The target is 2-amino-4-hydroxy-6-hydroxymethyldihydropteridine pyrophosphokinase from the PVC group.

Target sequence: MNGIEVGLSLGANLGDPLTNLRAARNAIAAIPDVNLLASAPLYETEPIGVPDEFLNLNFYNTVVIVGTSLNAHKLFAHLQKIEIALGRKRTIRPNMPRPIDIDMIYYNGQTIRSGGLVIPHPRWTKRRFVLQPLADVRGYLVLPGHDRRVRDILAAMPPGQEIKKILAEW

Starting nanobody, numbered sequentially along the chain: EVQLLESGGGEVQPGGSLRLSCAASGFTLSDFPMHWYRQAPGKQREWVSTIISDRQTKYAESVKGRFTISRDNAKNTLYLQMSSLRAEDTAVYYCARPGVLPGGEPVWGQGTLVTVKP

Structure prediction before any mutation:
């Protein structure tokens, strides 16, 4: 039976980012009524929106696609719990980046703006670190509020936001 | 209008071969992953094979080594080469393209019947 399709952006830059990303993907797949549909390549990416003292950190990003029967707010609550659990396993000093970030990019064809959830993610078209891995697994999709495929939006991005594929599979 | 049209089905002896075709119109076939499914009488439709690119193909365990998915982009046509056919391969075979909206319905063909007779 087909579930609801959800695109998730994962980011990591503290400790062992690959271990943190694998832990996050495993935890997501272990949520009841959630199954992994696709996992994009892993990218090393430029920091965006971080304080200047963190500009030399290696940032890692990817996208996973899941199926679910959970409503968007229940899924969001599970994702928040995963972020907390993975952050609580590490010492986090003030002003430090988090070990893992999980953002919901889209939830089927729905537009949601309530309960701390904004779907589609308001900046997904502005971020190469979201667009590229999303295009790798779902380049043909047209998300709500847009009339072009993900791959076409990526192709039209202005220069900048350097990224490098480091693992095709992880 | 987006359409998929399967052909090439028929009766065949066990151990025989058939080549199914799926003609696509209204879209560029190479822009999408493309799938073959089948439905035996009284059974749920089951996944058979997927072509993601000319170098990325996947198969259900029950057909690995016997079936080959391919496409001809110039003809906008998907193929399923079936060999070493068995009675359990008897089914209506469908090609499918994913929907362009998240959670949207796939585009299905009408199907072509393959019958493997003793």
């Amino acid at each position: 039976m087909n579930g609801i399709e959800v695109g998730l952006s994962l980011g990591a830059n503290l400790g062992d980012p690959l271990t943190n990303l694998r832990a996050a993907r495993n935890a997501i797949a272990a949520i009841p009524d959630v199954n992994l549909l696709a996992s994009a390549p892993l990218y090393e990416t430029e920091p965006i929106g971080v304080p200047d003292e963190f500009l030399n950190l290696n940032f890692y990003n990817t996208v996973v696609i899941v199926g679910t029967s959970l409503n968007a707010h229940k899924l969001f609550a599970h994702l928040q719990k995963i972020e907390i659990a993975l952050g609580r396993k590490r010492t986090i000093r003030p002003n430090m980046p988090r070990p893992i970030d999980i953002d919901m990019i889209y939830y089927n064809g729905q537009t949601i703006r309530s309960g701390g959830l904004v779907i589609p993610h308001p900046r997904w078209t502005k971020r190469r670190f979201v667009l590229q891995p999303l295009a790798d697994v779902r380049g043909y999709l047209v998300l709500p509020g847009h009339d072009r495929r993900v791959r076409d939006i990526l192709a039209a991005m202005p220069p900048g936001q350097e990224i490098k594929k480091i693992l095709a599979e992880w | 209008e987006v359409q998929l049209l399967e052909s090439g089905g028929g009766e065949v002896q066990p151990g025989g071969s058939l080549r199914l075709s799926c003609a696509a119109s209204g879209f560029t076939l190479s822009d999408f992953p493309m799938h073959w499914y089948r439905q035996a009488p009284g059974k749920q439709r089951e996944w058979v094979s997927t072509i993601i690119s000319d170098r990325q193909t996947k198969y259900a365990e029950s057909v690995k080594g016997r079936f080959t998915i391919s496409r001809d982009n110039a003809k906008n046509t998907l193929y399923l080469q079936m060999s070493s056919l068995r009675a359990e391969d008897t089914a209506v075979y469908y090609c499918a393209r994913p929907g362009v909206l998240p959670g949207g319905e796939p585009v299905w063909g009408q199907g072509t019947l393959v019958t493997v007779k003793p």

All structures and outcomes described here are computed predictions, and none has been measured experimentally.

## Mutant 1

Three mutations are made in the starting nanobody: aspartate 31 to glutamate in CDR1, and valine 100 to proline and leucine 101 to tyrosine in CDR3. The modelled interface improves greatly, and this mutant becomes the running best.

Glu31 keeps the salt bridge to target Arg149 and the backbone hydrogen bond to target Arg151, and the longer residue now also packs against Arg151. Pro100 preserves the main-chain hydrogen bond with target Val142, while Tyr101 rests on that valine, which the leucine only grazed. Elsewhere, binder Ile52 meets target Ala38, and binder Gln56 hydrogen-bonds to the backbone of target Ser39. The gain cannot be assigned to any one mutation.

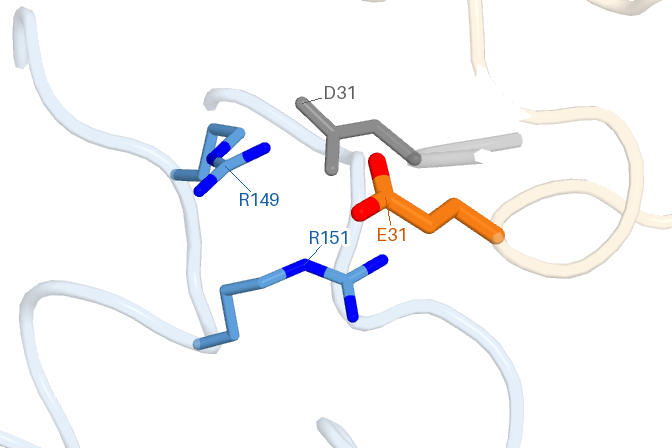
Aspartate 31 to glutamate, with the old side chain in gray, the new one in orange, and target Arg149 and Arg151 in blue. Here and below, any dashes link polar atoms that lie close in one sampled model; some don't hold up in repeat predictions, and the text doesn't count them.

## Mutant 2

Changing tyrosine 101 to asparagine in CDR3 makes the modelled interface deteriorate sharply. The tyrosine lay against target Val142, whereas the mutant cannot be placed reliably on the target. A small polar amide is probably a poor substitute for a ring on this nonpolar surface.

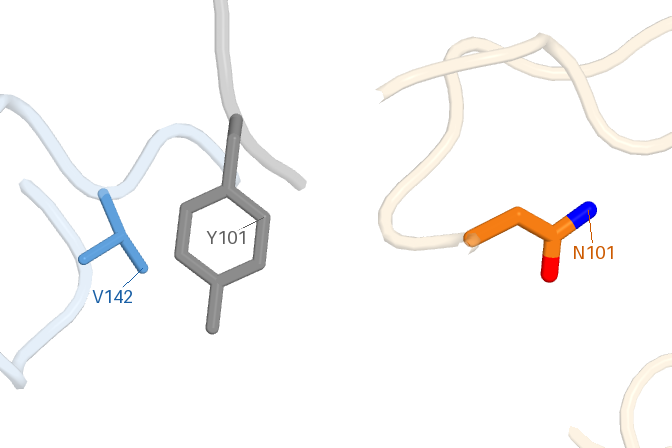
Tyrosine 101 to asparagine, overlaid on the earlier pose beside target Val142.

## Mutant 3

With lysine 58 to arginine in CDR2, the modelled interface improves, and the mutation is carried forward. Arg58 lies against target Leu37, as the lysine did, and adds a hydrogen bond to the backbone of target Leu36. Binder Ile52 also gains contact with target Val137. The guanidinium group, with its longer reach and several donors, may be better placed to engage a backbone carbonyl.

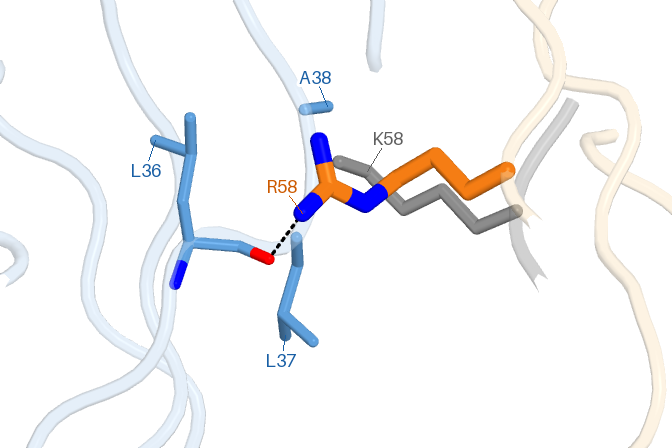
Lysine 58 to arginine, with target Leu36, Leu37 and Ala38.

## Mutant 4

The mutation is proline 100 to arginine in CDR3, and the modelled interface deteriorates markedly. The main-chain bond to target Val142 survives, and binder Gly103 gains a backbone hydrogen bond to target Asn108. However, the new positive charge sits close to target Arg149, and repulsion between them is the likely cost.

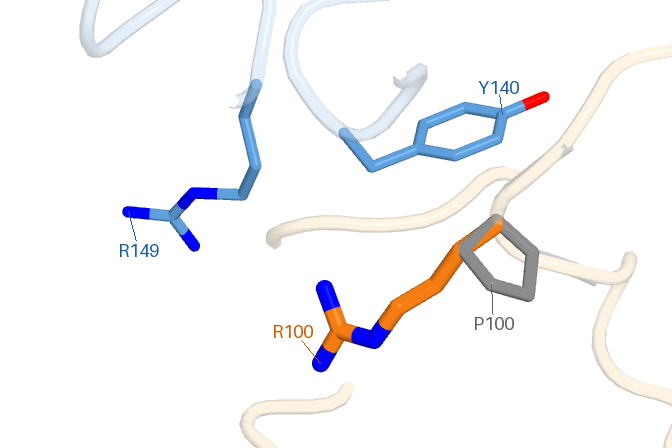
Proline 100 to arginine, with target Tyr140 and Arg149.

## Mutant 5

Glutamate 31 to tryptophan in CDR1 causes a large deterioration of the modelled interface. In the running best, Glu31 forms salt bridges with both Arg149 and Arg151 of the target. With tryptophan, no dependable arrangement of the complex emerges, plausibly because a bulky neutral ring cannot supply that charge pairing.

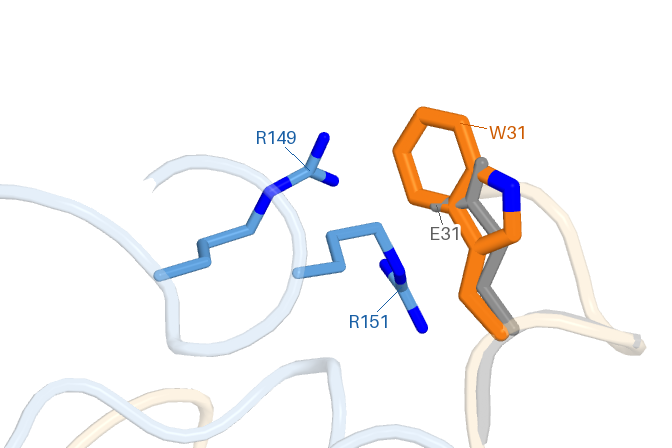
Glutamate 31 to tryptophan, overlaid on the earlier pose beside target Arg149 and Arg151.

## Mutant 6

After the CDR1 mutation phenylalanine 32 to alanine, the modelled interface deteriorates substantially. Ala32 still touches target Tyr140, but binder Glu31 loses its backbone hydrogen bond to target Arg151, and binder Ile52 loses contact with target Val137. These losses suggest that the aromatic ring helps seat the nanobody beyond its own contact.

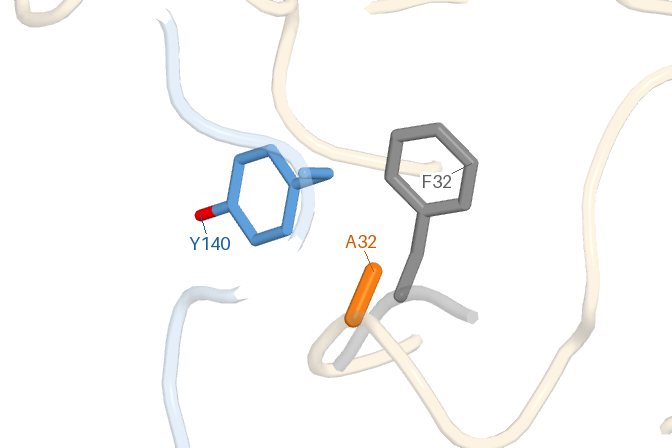
Phenylalanine 32 to alanine, with target Tyr140.

## Mutant 7

This mutant combines phenylalanine 32 to tyrosine in CDR1, arginine 55 to tyrosine in CDR2 and proline 100 to leucine in CDR3. The modelled interface is essentially unchanged, and none of the three is kept.

Tyr32 packs against target Tyr140 as the phenylalanine did, and binder residue 55 only brushes target Glu169 in either form. Leu100 retains the main-chain bond to target Val142, and binder Gly103 gains a backbone hydrogen bond to target Asn108. The substitutions appear tolerated, although opposing effects could cancel.

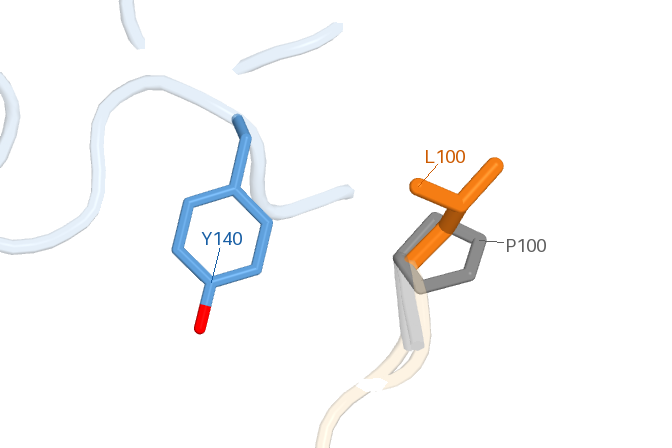
Proline 100 to leucine, with target Tyr140.

## Mutant 8

When proline 33 to valine in CDR1 is paired with glycine 99 to leucine in CDR3, the modelled interface deteriorates severely. Pro33 had rested on target Tyr140, and Gly99 had lightly touched target Tyr140 and Leu141. The mutant's placement is uncertain. Losing the proline's rigidity or crowding the glycine's position could each be responsible.

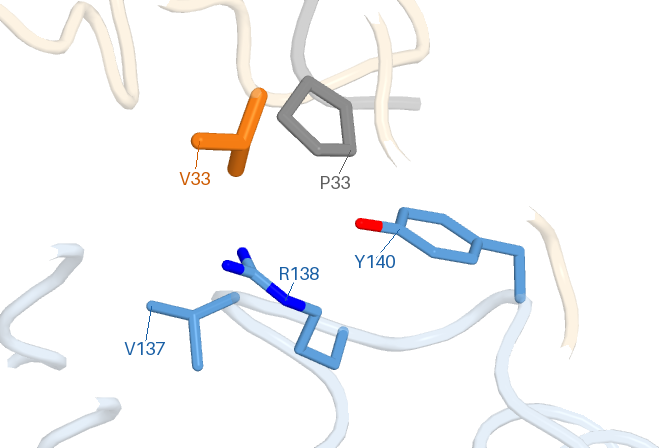
Proline 33 to valine, with target Val137, Arg138 and Tyr140.

## Mutant 9

Glutamate 31 to tyrosine and phenylalanine 32 to leucine in CDR1 accompany proline 100 to tryptophan in CDR3. The modelled interface deteriorates greatly, leaving no trustworthy pose. The replaced residues had engaged the target's Arg149 and Arg151, Tyr140, and Val142, respectively. Removal of the acid echoes mutant 5, but the individual effects cannot be separated.

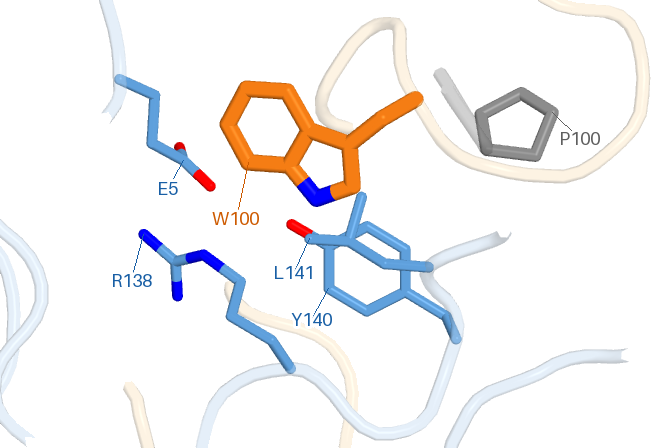
Proline 100 to tryptophan, overlaid on the earlier pose beside target Glu5, Arg138, Tyr140 and Leu141.

## Mutant 10

On mutation of glycine 103 to tyrosine in CDR3, the modelled interface deteriorates steeply. The glycine only skimmed target Asn108, so lost contacts do not explain why the nanobody now lacks a clear position. The loop may need glycine's backbone freedom, or have no room for a ring.

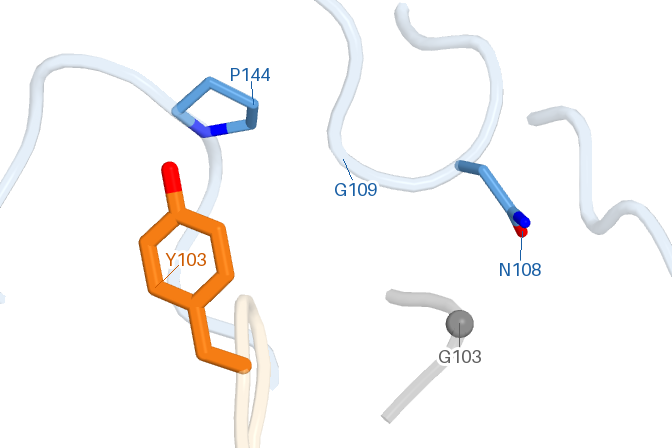
Glycine 103 to tyrosine, overlaid on the earlier pose beside target Asn108, Gly109 and Pro144.

## Mutant 11

Isoleucine 52 to glutamate in CDR2 is combined with glutamate 105 to proline in CDR3. The modelled interface improves, and both mutations enter the running best.

Ile52 had packed against target Ala38 and Val137. Glu52 keeps the Ala38 contact and exchanges the other for a salt bridge with target Arg138. Binder Arg58 gains a hydrogen bond to the backbone of target Leu37. Meanwhile, binder Glu31 loses its salt bridge to target Arg149 and its packing and backbone bond with target Arg151, retaining only the Arg151 salt bridge.

The new charge pair is a plausible source of the gain. Binder residue 105 makes no consistent target contact in either form, but proline could contribute by stiffening the loop.

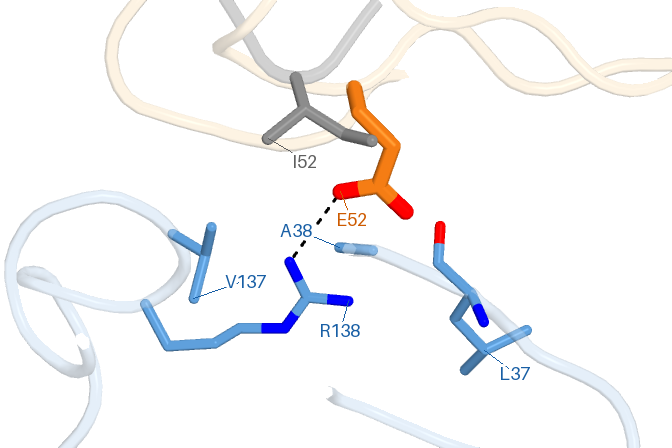
Isoleucine 52 to glutamate, with target Leu37, Ala38, Val137 and Arg138.

## Mutant 12

Two CDR3 mutations, tyrosine 101 to leucine and glycine 103 to tyrosine, make the modelled interface deteriorate sharply, and the pose becomes unreliable. The first removes the ring that lay on target Val142. The second, beside target Asn108, was very damaging alone in mutant 10 and may be sufficient here.

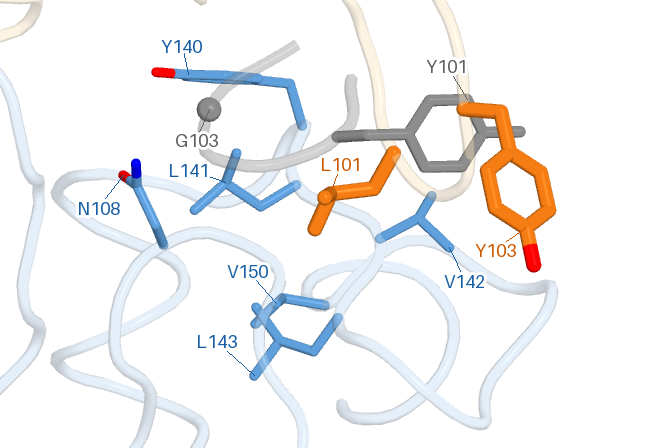
Tyrosine 101 to leucine and glycine 103 to tyrosine, overlaid on the earlier pose among target residues including Asn108, Leu141, Val142 and Leu143.

## Mutant 13

The mutations are glutamate 52 to arginine in CDR2, with proline 102 to alanine and glycine 103 to leucine in CDR3. Deterioration of the modelled interface is large, and no convincing complex is predicted.

Arg52 puts a positive charge where the glutamate paired with target Arg138. Pro102 had nestled against target Tyr106, Asn108, Leu141 and Leu143, with a main-chain bond to target Gly109, and alanine offers less surface for that packing. Leu103 adds bulk beside target Asn108. Any of these could contribute.

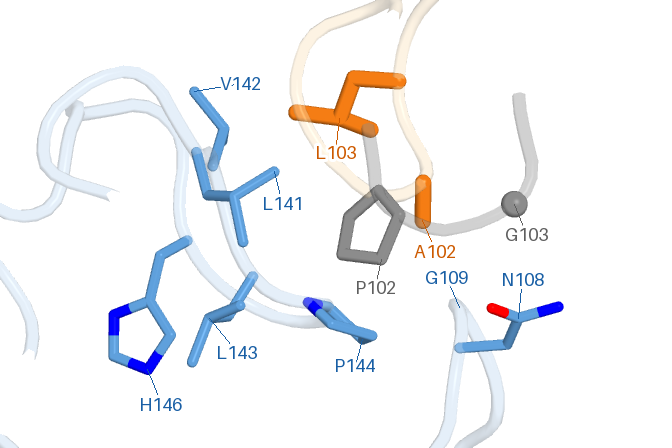
Proline 102 to alanine and glycine 103 to leucine, overlaid on the earlier pose among target residues including Asn108, Gly109, Leu141 and Leu143.

## Mutant 14

With glutamate 52 to tyrosine alone in CDR2, the modelled interface deteriorates markedly, and the nanobody has no well-defined placement. Tyrosine cannot form the salt bridge to target Arg138. Since uncharged isoleucine was accommodated earlier, the ring's bulk near target Ala38 probably matters too.

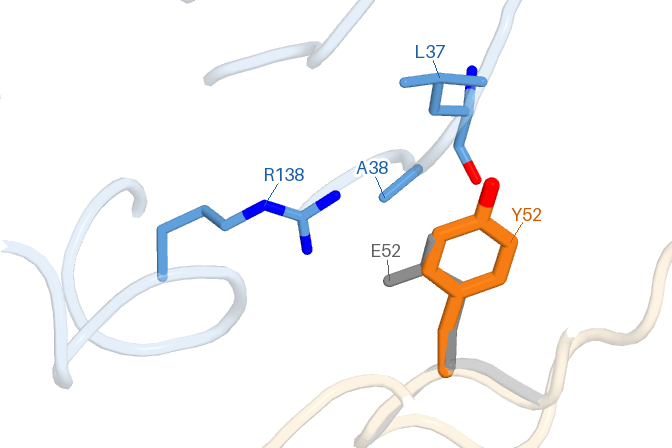
Glutamate 52 to tyrosine, overlaid on the earlier pose beside target Leu37, Ala38 and Arg138.

## Mutant 15

Arginine 58 to isoleucine in CDR2 is joined by proline 98 to lysine and glycine 103 to lysine in CDR3. The modelled interface deteriorates severely, with no credible pose. Isoleucine's side chain cannot hydrogen-bond to the backbone of target Leu37, Lys98 replaces a ring that lay on target Tyr140, and Lys103 replaces the glycine beside target Asn108. Their shares in the outcome are unresolved.

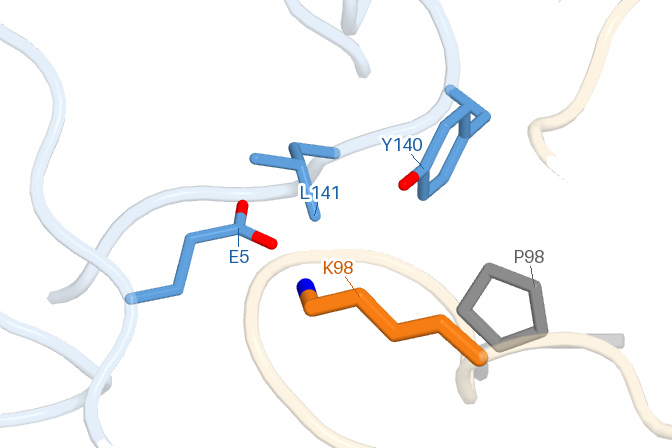
Proline 98 to lysine, overlaid on the earlier pose beside target Glu5, Tyr140 and Leu141.

## Overall best and predicted preferences

Mutant 11 is the overall best, with a confidently modelled interface that improves greatly on the start. It differs from the starting nanobody in carrying Glu31, Glu52, Arg58, Pro100, Tyr101 and Pro105.

Final sequence: EVQLLESGGGEVQPGGSLRLSCAASGFTLSEFPMHWYRQAPGKQREWVSTIESDRQTRYAESVKGRFTISRDNAKNTLYLQMSSLRAEDTAVYYCARPGPYPGGPPVWGQGTLVTVKP

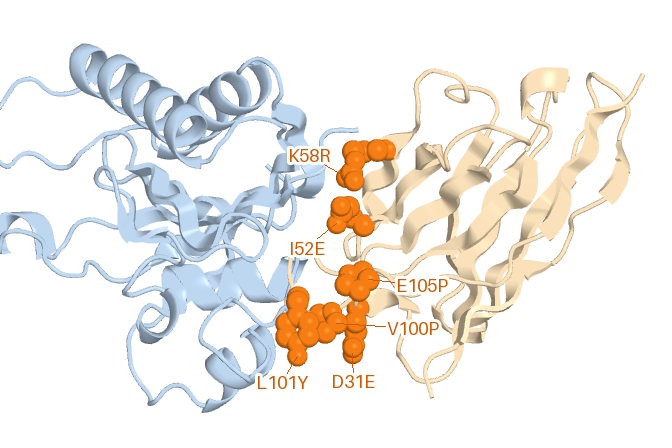
The final complex, with the target in pale blue, the nanobody in pale orange and side chains that differ from the start as orange spheres.

The predictions favor a binder that covers the target loop from Tyr140 to Leu143 with rings. An aromatic residue at binder position 32 joins Pro33 and Pro98 against target Tyr140. Binder Tyr101 covers target Val142, and binder Pro102 fits against target Tyr106, Asn108, Leu141 and Leu143. Position 100 bonds through its backbone, and proline or leucine appears to suit it.

Around this core, the favored binder has glutamate at 31 facing target Arg151, glutamate at 52 facing target Arg138 (tested only alongside Pro105), and arginine at 58 reaching the target backbone at Leu37.

Single mutations argue against tryptophan at binder position 31, alanine at 32, tyrosine at 52, arginine at 100 and asparagine at 101. The predictions also favor keeping glycine at 103, since every mutant replacing it fares far worse, although only tyrosine is tested there alone.